The target is an SHSP domain-containing protein from Pseudomonadota.

Target sequence: MVHDWLAERPATPHAARARLDVSERDDRYEVRAELPGASRDAIAVDIDGARVSISASAKPATEQKEGEKLLYSERRSAAFERAFELPQAVNADAAQARFEDGVLTLTLPKMDALKARRLTVQ

Starting nanobody, numbered sequentially along the chain: EVQLQASGGGLVQAGGSLRLSCAASRSNRIFKEWGWYRQAPGKQRELVASISRGGTANYPDSVKGRFAISRDNAENTVYLQMNSLKPEDTAVYYCNTRDILGNEFWGQGTQVTVSS

Computed backbone of the complex, before any changes:
Amino acid sequence: MVHDWLAERPATPHAARARLDVSERDDRYEVRAELPGASRDAIAVDIDGARVSISASAKPATEQKEGEKLLYSERRSAAFERAFELPQAVNADAAQARFEDGVLTLTLPKMDALKARRLTVQ
Amino acid sequence: EVQLQASGGGLVQAGGSLRLSCAASRSNRIFKEWGWYRQAPGKQRELVASISRGGTANYPDSVKGRFAISRDNAENTVYLQMNSLKPEDTAVYYCNTRDILGNEFWGQGTQVTVSS
Repeated sequence: MVHDWLAERPATPHAARARLDVSERDDRYEVRAELPGASRDAIAVDIDGARVSISASAKPATEQKEGEKLLYSERRSAAFERAFELPQAVNADAAQARFEDGVLTLTLPKMDALKARRLTVQ
Repeated sequence: EVQLQASGGGLVQAGGSLRLSCAASRSNRIFKEWGWYRQAPGKQRELVASISRGGTANYPDSVKGRFAISRDNAENTVYLQMNSLKPEDTAVYYCNTRDILGNEFWGQGTQVTVSS
């Protein structure tokens, strides 16, 4: 049900596919995305209907300091990208986001939560 | 890499009106809050209007009743309608916004000049 549109077209060799958990409640989705090393100001979230796009640009652009000899490097300047489609459209105006310990948590209320409640009651 | 483009400034006579706009370009972010600020030469930048995600607007007393902020979420654009303009309203007007994570972005500003 969750579809990842970015998996087929990596834009750069440094873009990593953000690992996700998606859970569903009666009235909302919760998404947890792993963005280790990302800074809050480098994270972008876009929501359009049922589509969710998460990106985090890499950087620090590491500039070599004068007088420094780099002897070994395996750290990645990791950019992250992930896009997917939820089973139902969400209310972007009511969405909430939190970024702690390298994990982005999105709370995404469903657009038609009132309809779902009517079906459950009746 | 969010860039805010403010426009709609210009020269207007006292008592006139202007409508400013500010659009976010190259952005796939959700913007929760928009604001308009102004800065006259030699003065501190001051808020003149803000609008929340739910559409609640706030104004300082100096512009209340004369200025109206609105937003268009589909176009990622905020507007400021300025009526009954006074020479004291002469300033560079800046827009800003905050995304869902609280990151803040500023426009370059647009000049408003009100002649007496």

All structures and changes in binding described here come from computation, not experiment.

## Mutant 1

The starting nanobody, our first reference, has no reliable pose, so its contacts are unknown. Would leucine in place of its Arg53 (CDR2) and tyrosine in place of Leu101 (CDR3) be preferred for engaging the target?

Result: No, the reference is predicted to bind better. The mutant's pose is also uncertain, and neither mutation can be singled out.

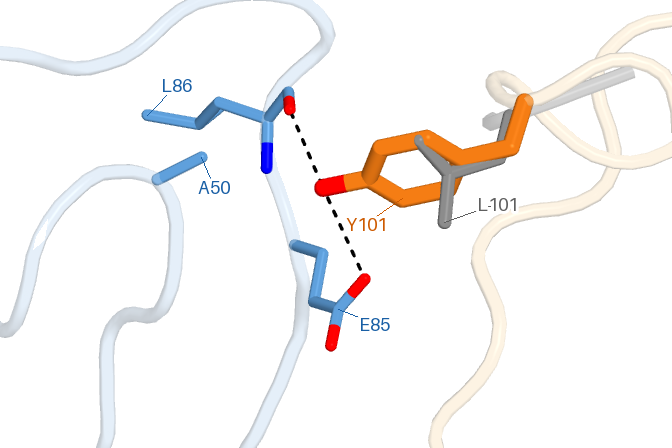
Tyrosine (orange) in place of Leu101 (gray) near target Ala50, Glu85 and Leu86 (blue), with the old binder overlaid on the new pose. These views use one predicted model apiece and draw its polar contacts as dashes; the description keeps to bonds found in a majority of the models.

## Mutant 2

How does tyrosine in place of Asn103, in CDR3, fare against the reference?

Result: It fares worse in the prediction. Without a dependable pose, the cost of this larger, aromatic side chain is unexplained.

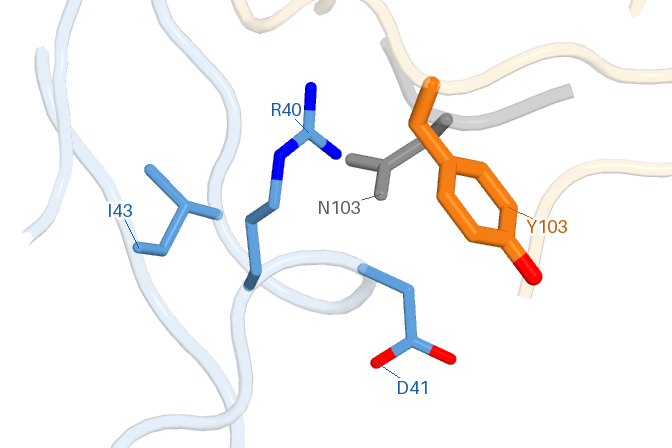
Tyrosine in place of Asn103, near target Arg40, Asp41 and Ile43.

## Mutant 3

What happens to binding with asparagine in place of Leu101 and leucine in place of Asn103?

Result: Predicted binding strength decreases. Exchanging these polar and hydrophobic side chains leaves the pose unresolved.

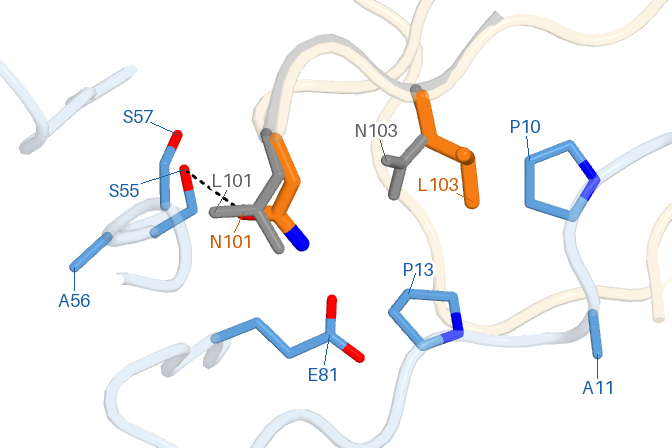
Asparagine at 101 and leucine at 103 near target Pro13, Ser55 and Glu81, with the old binder overlaid.

## Mutant 4

Would aspartate in place of Leu101, bringing a negative charge to CDR3, be preferred?

Result: No, the reference is expected to bind better. This position may need a hydrophobic side chain, though no trustworthy pose supports that inference.

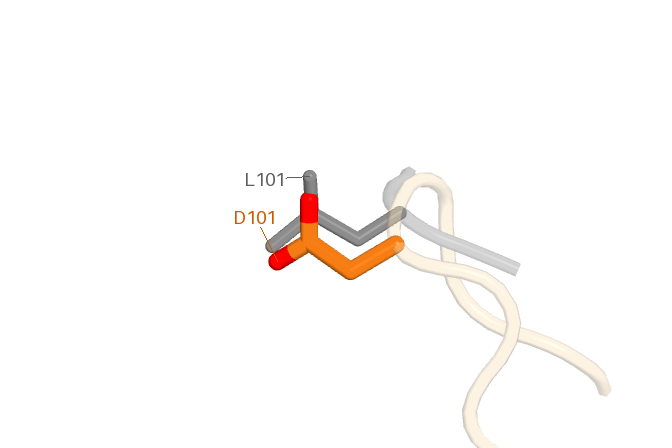
Aspartate in place of Leu101, with the old binder overlaid and no target residue close enough to draw.

## Mutant 5

How does glycine in place of Asn103 compare?

Result: It fares worse in the model, again without a settled pose. Both removing and enlarging this side chain cost something, so asparagine's polar amide may matter.

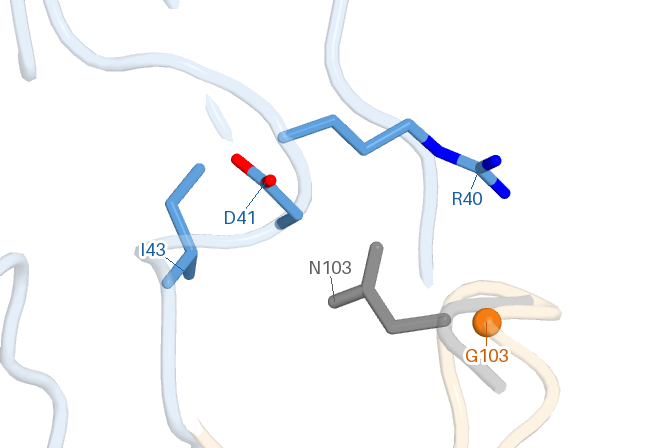
Glycine in place of Asn103, near target Arg40, Asp41 and Ile43.

## Mutant 6

What is the impact of lysine in place of Asn28, in CDR1?

Result: Predicted binding strength increases greatly, and this mutant becomes the reference. A credible pose emerges, with Lys28 just grazing target Ala44, Val45 and Asp46. Its positive charge may suit this acidic neighborhood, but such light contact hardly explains so large a gain.

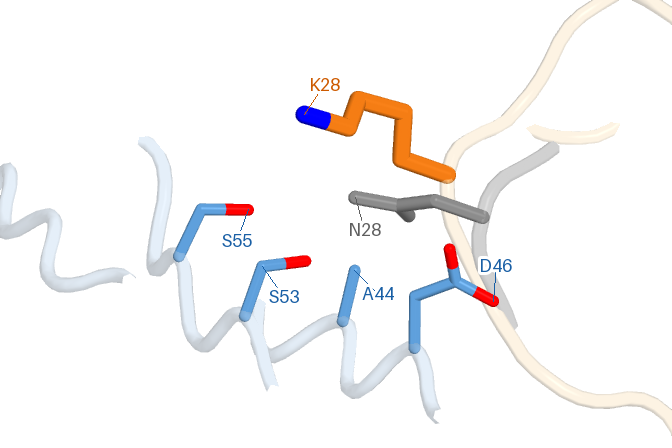
Lysine in place of Asn28, near target Ala44, Asp46, Ser53 and Ser55.

## Mutant 7

The binder's Asp99, in CDR3, only brushes target Ile43. Would glutamate in its place be preferred?

Result: No, the reference is predicted to bind far better. Glu99 makes no consistent contact. The binder's Lys28 gains a backbone hydrogen bond to target Ile47 and a salt bridge to Asp48, but its Ile30 loses a backbone hydrogen bond to target Val45 and contact with Asp46. One extra methylene seems to shift how CDR1 sits.

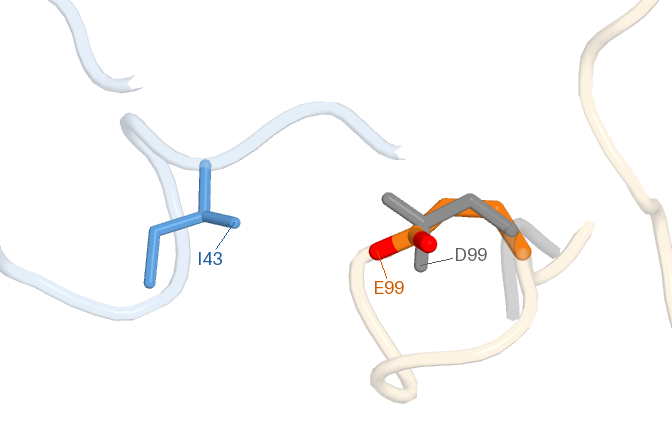
Glutamate in place of Asp99, near target Ile43.

## Mutant 8

The binder's Arg29, in CDR1, rests against target Ala44. How does aspartate in its place fare?

Result: It fares far worse in the prediction, although Asp29 keeps that contact and adds a hydrogen bond to the backbone of target Val45. Its negative charge is probably unwelcome near the target's Asp41 and Asp46.

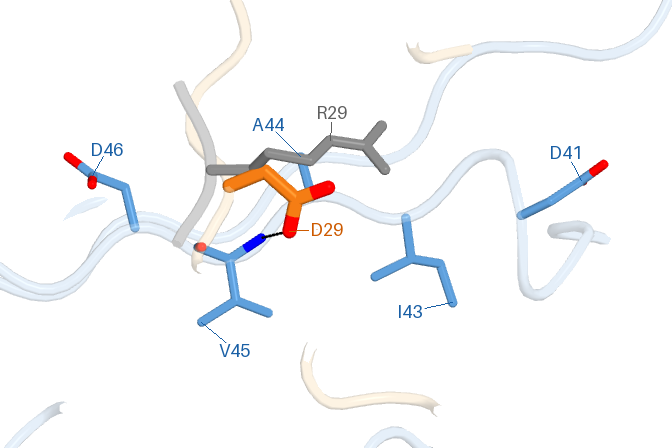
Aspartate in place of Arg29, near target Asp41, Ala44, Val45 and Asp46.

## Mutant 9

While the binder's Arg29 touches target Ala44, its Leu101 nestles among target Ile43, Ala97, Arg98 and Leu104 and makes a backbone hydrogen bond to Arg40. What is the impact of tyrosine in place of both?

Result: Predicted binding strength falls sharply, and the pose becomes unreliable. Losing the positive charge or crowding the leucine's site could each be responsible.

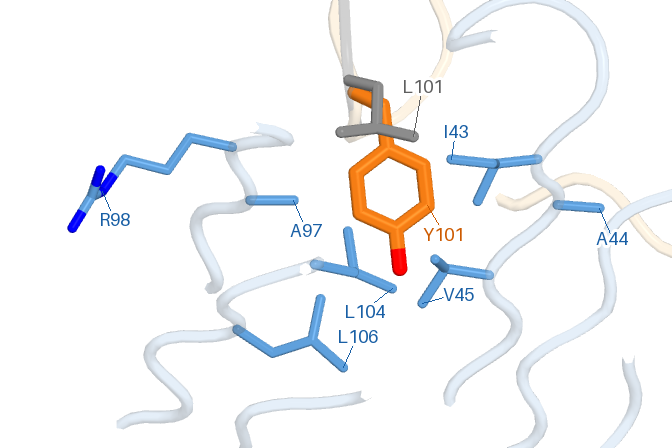
Tyrosine in place of Leu101 near target Ile43, Ala97 and Leu104, with the mutant overlaid on the earlier pose.

## Mutant 10

In CDR3, Ile100 lies against target Val45, Ala95, Gln96 and Ala97, while Gly102 skims target Arg40. Would phenylalanine in place of Ile100 and histidine in place of Gly102 be preferred?

Result: No, the reference is expected to bind far better, and the mutant has no convincing pose. Either ring may be too bulky for this loop's fit.

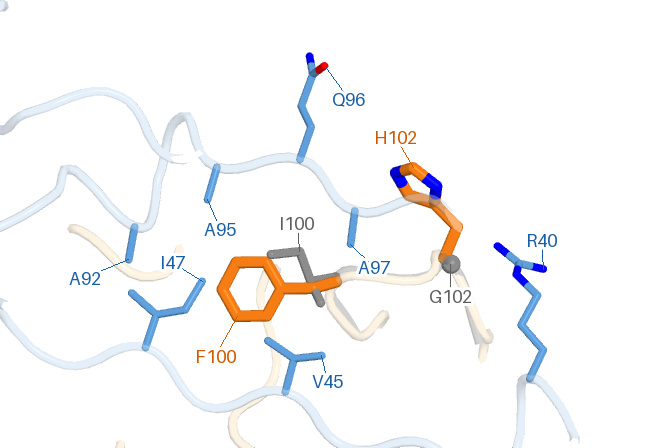
Phenylalanine at 100 and histidine at 102, near target Arg40, Val45, Ala95 and Ala97.

## Mutant 11

The binder's Arg53 leans on target Asp93 and forms a salt bridge with it. How does lysine in its place compare?

Result: It fares far worse in the model. Lys53 loses the salt bridge and scarcely reaches Asp93. Positive charge alone appears insufficient; arginine's broad, flat tip probably gives fuller contact.

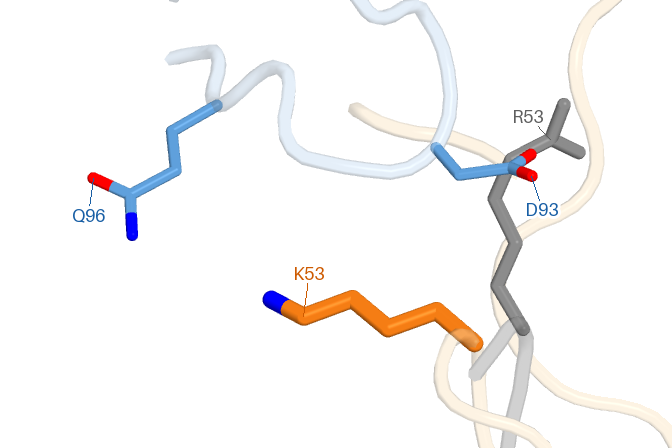
Lysine in place of Arg53 near target Asp93 and Gln96, with the old binder overlaid.

## Mutant 12

What does tryptophan in place of Leu101 do at the largely hydrophobic site around target Ile43, Ala97 and Leu104?

Result: Predicted binding strength drops steeply, and no dependable pose remains. Since this mutation stands alone, hydrophobicity is evidently not enough; the double ring is probably too large.

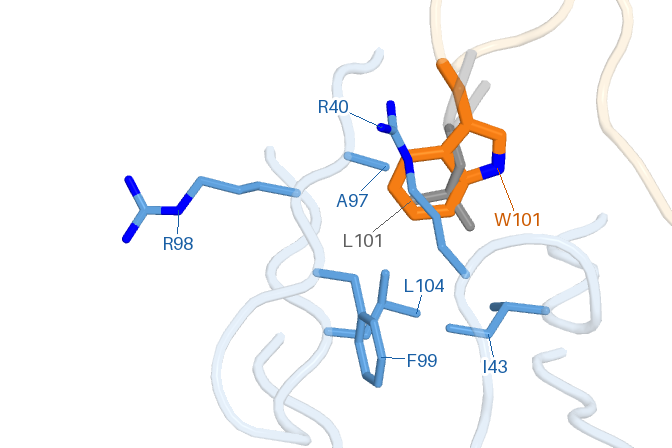
Tryptophan in place of Leu101, near target Ile43, Ala97, Arg98 and Leu104.

## Mutant 13

Gly54, in CDR2, lightly touches target Asp93, and the binder's Leu101 occupies the site beside target Ile43. Would aspartate in place of Gly54 and isoleucine in place of Leu101 be preferred?

Result: No, the reference is predicted to bind far better, and the mutant's pose is uncertain. Asp54 might repel target Asp93, or isoleucine's branching might fit poorly; we cannot tell which.

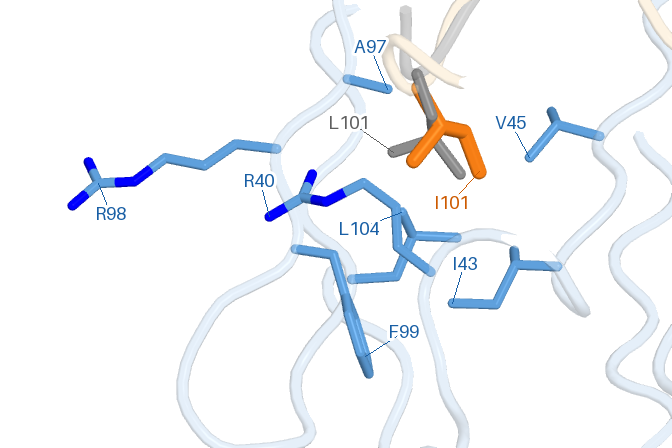
Isoleucine in place of Leu101, near target Ile43, Val45, Ala97 and Leu104.

## Mutant 14

How does serine in place of Arg53, the salt-bridge partner of target Asp93, fare?

Result: It fares far worse in the prediction. Ser53 hydrogen-bonds to the backbone of Asp93, the binder's Arg29 gains bonds to the backbone of target Asp41 and Ile43, and its Leu101 now presses against target Arg40. These additions apparently cannot replace a large side chain's contact with Asp93.

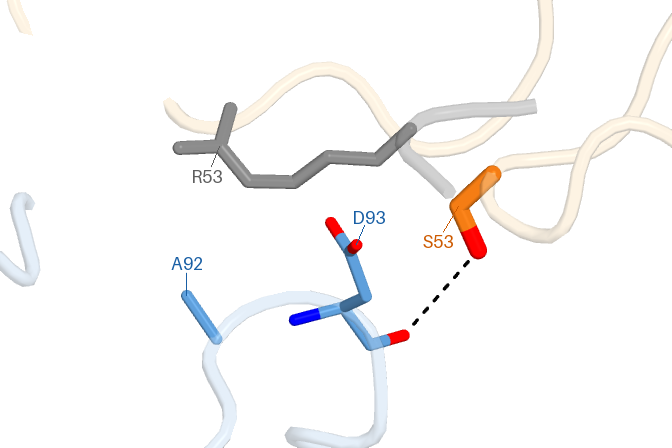
Serine in place of Arg53, near target Ala92 and Asp93.

## Mutant 15

In CDR1, Lys28 grazes target Ala44, Val45 and Asp46, while Lys32 hydrogen-bonds to the backbone of target Asp93 and Ala95. What is the impact of asparagine in place of both lysines?

Result: Predicted binding strength decreases greatly, and the pose is lost. Undoing the earlier gain at 28 could account for this, so the contribution of Lys32 remains open.

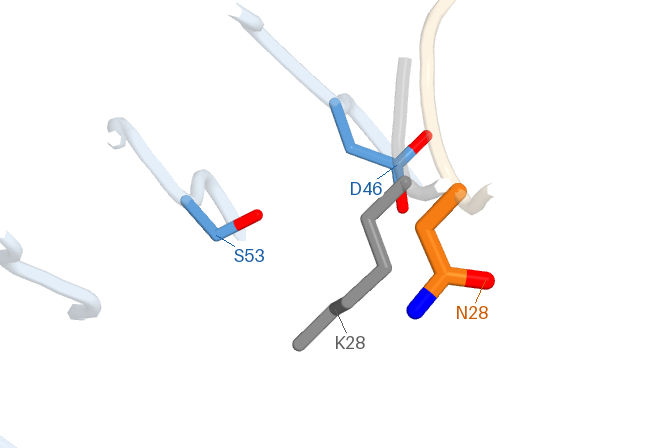
Asparagine in place of Lys28 near target Asp46 and Ser53, with the mutant overlaid on the earlier pose.

## Mutant 16

The binder's Asn103 hydrogen-bonds to the backbone of target Arg40 and touches Asp41. Would phenylalanine in its place be preferred?

Result: No, the reference is expected to bind far better, and the mutant cannot be placed reliably. A small hydrogen-bonding side chain seems to suit this polar spot, consistent with the losses for tyrosine and glycine.

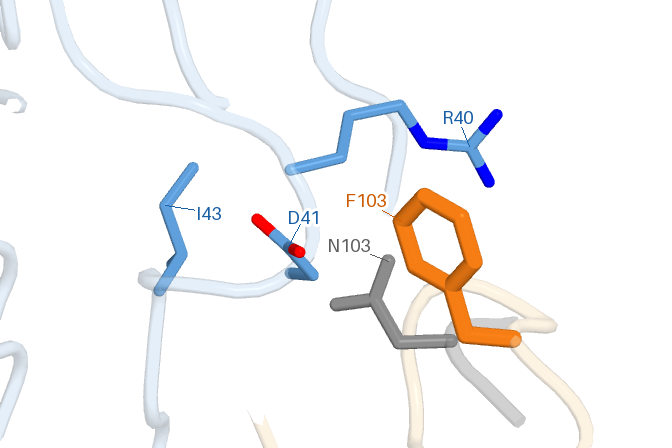
Phenylalanine in place of Asn103, near target Arg40, Asp41 and Ile43.

## Mutant 17

Ile30, in CDR1, shares a backbone hydrogen bond with target Val45 and contacts Asp46 and Ile47; the binder's Arg53 pairs with target Asp93. How do leucine in place of Ile30 and tyrosine in place of Arg53 fare together?

Result: They fare better in the model, and this mutant becomes the reference, retaining Lys28. Leu30 keeps the Val45 bond and the Ile47 contact, trading Asp46 for Ala92, a more natural hydrophobic partner. Tyr53 gives up the salt bridge but lies against target Ala92 and Asp93, suggesting that broad contact can stand in for charge.

Elsewhere, the binder's Arg29 gains a hydrogen bond to the backbone of target Ile43, its Gly54 gains a backbone hydrogen bond to target Asp93, and its Asn103 loses contact with target Asp41. Neither mutation is tested alone, so the credit belongs to the pair.

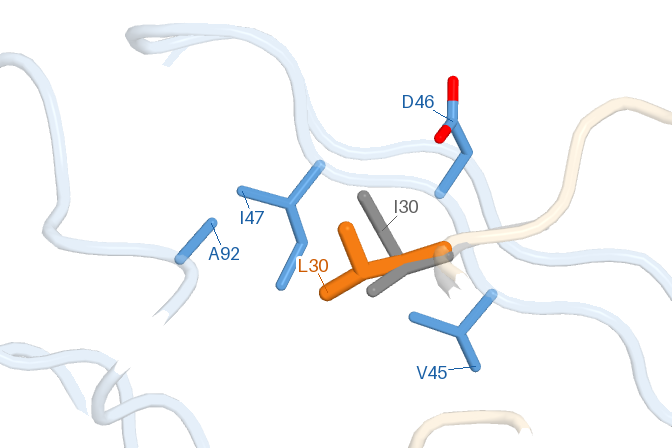
Leucine in place of Ile30, near target Val45, Asp46, Ile47 and Ala92.

## Mutant 18

The binder's Gly54 now bonds to target Asp93, and its Leu101 still sits among target Ile43, Ala97, Arg98 and Leu104. What is the impact of lysine in place of Gly54 and tyrosine in place of Leu101?

Result: Predicted binding strength falls sharply, with no credible pose. Tyrosine may crowd the site as tryptophan seems to, or position 54 may need glycine's flexibility.

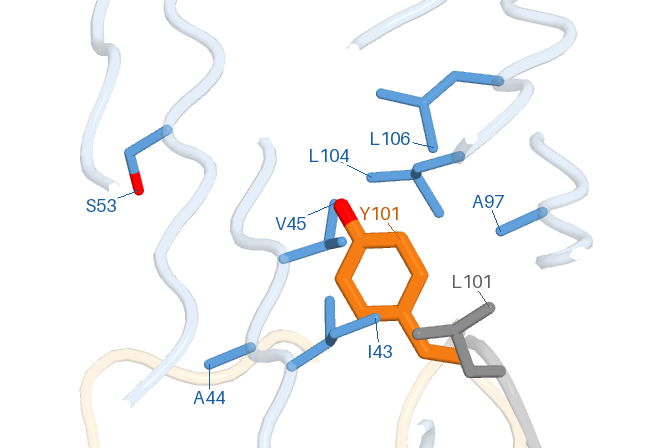
Tyrosine in place of Leu101 near target Ile43, Ala97 and Leu104, with the mutant overlaid on the earlier pose.

## Mutant 19

The binder's Leu30 bonds to target Val45 and touches Ile47 and Ala92, while its Ile100 covers target Val45, Ala95, Gln96 and Ala97. Would glutamine in place of Leu30 and asparagine in place of Ile100 be preferred?

Result: No, the reference is predicted to bind far better, and the mutant's pose is unresolved. Polar amides probably suit this mostly hydrophobic surface poorly, though their separate costs are unknown.

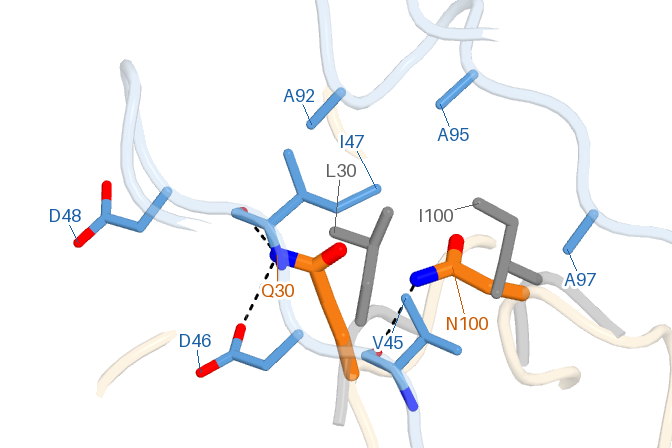
Glutamine at 30 and asparagine at 100, near target Val45, Ile47, Ala92 and Ala97.

## What the target wants

The best design overall is mutant 17, carrying Lys28, Leu30 and Tyr53. It is predicted to bind far better than the start, with moderate confidence in the modelled interface.

Final sequence: EVQLQASGGGLVQAGGSLRLSCAASRSKRLFKEWGWYRQAPGKQRELVASISYGGTANYPDSVKGRFAISRDNAENTVYLQMNSLKPEDTAVYYCNTRDILGNEFWGQGTQVTVSS

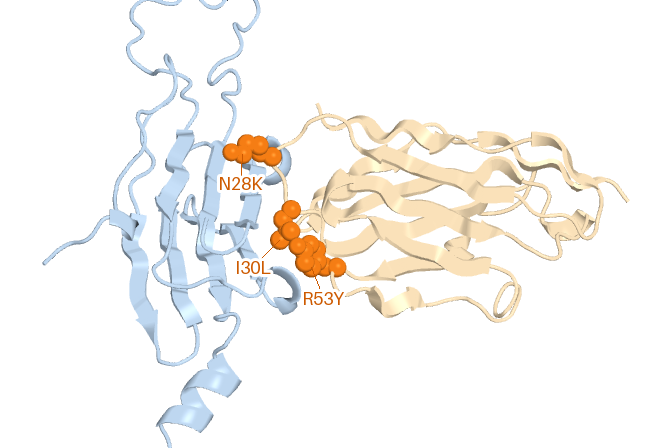
The final complex, with the target pale blue, the binder pale orange and the mutated side chains as orange spheres.

The predictions favor medium-sized aliphatic side chains at the core: binder Leu30 against target Ile47 and Ala92, Ile100 against Val45 and Ala97, and Leu101 among Ile43, Ala97 and Leu104. Hydrogen bonds to the target's backbone surround them, from binder Arg29 to Ile43, Leu30 to Val45, Lys32 to Asp93 and Ala95, and Asn103 to Arg40.

They also favor positive charge at binder positions 28 and 29, aspartate at 99, and a broad side chain at 53 against target Asp93, with tyrosine alongside Leu30 the best combination tried. They disfavor negative charge at 29, lysine or serine at 53, aromatic rings at 101 and 103, and polar replacements in the core. Keeping glycine at 54 and 102 looks prudent, although both are only ever changed alongside another mutation.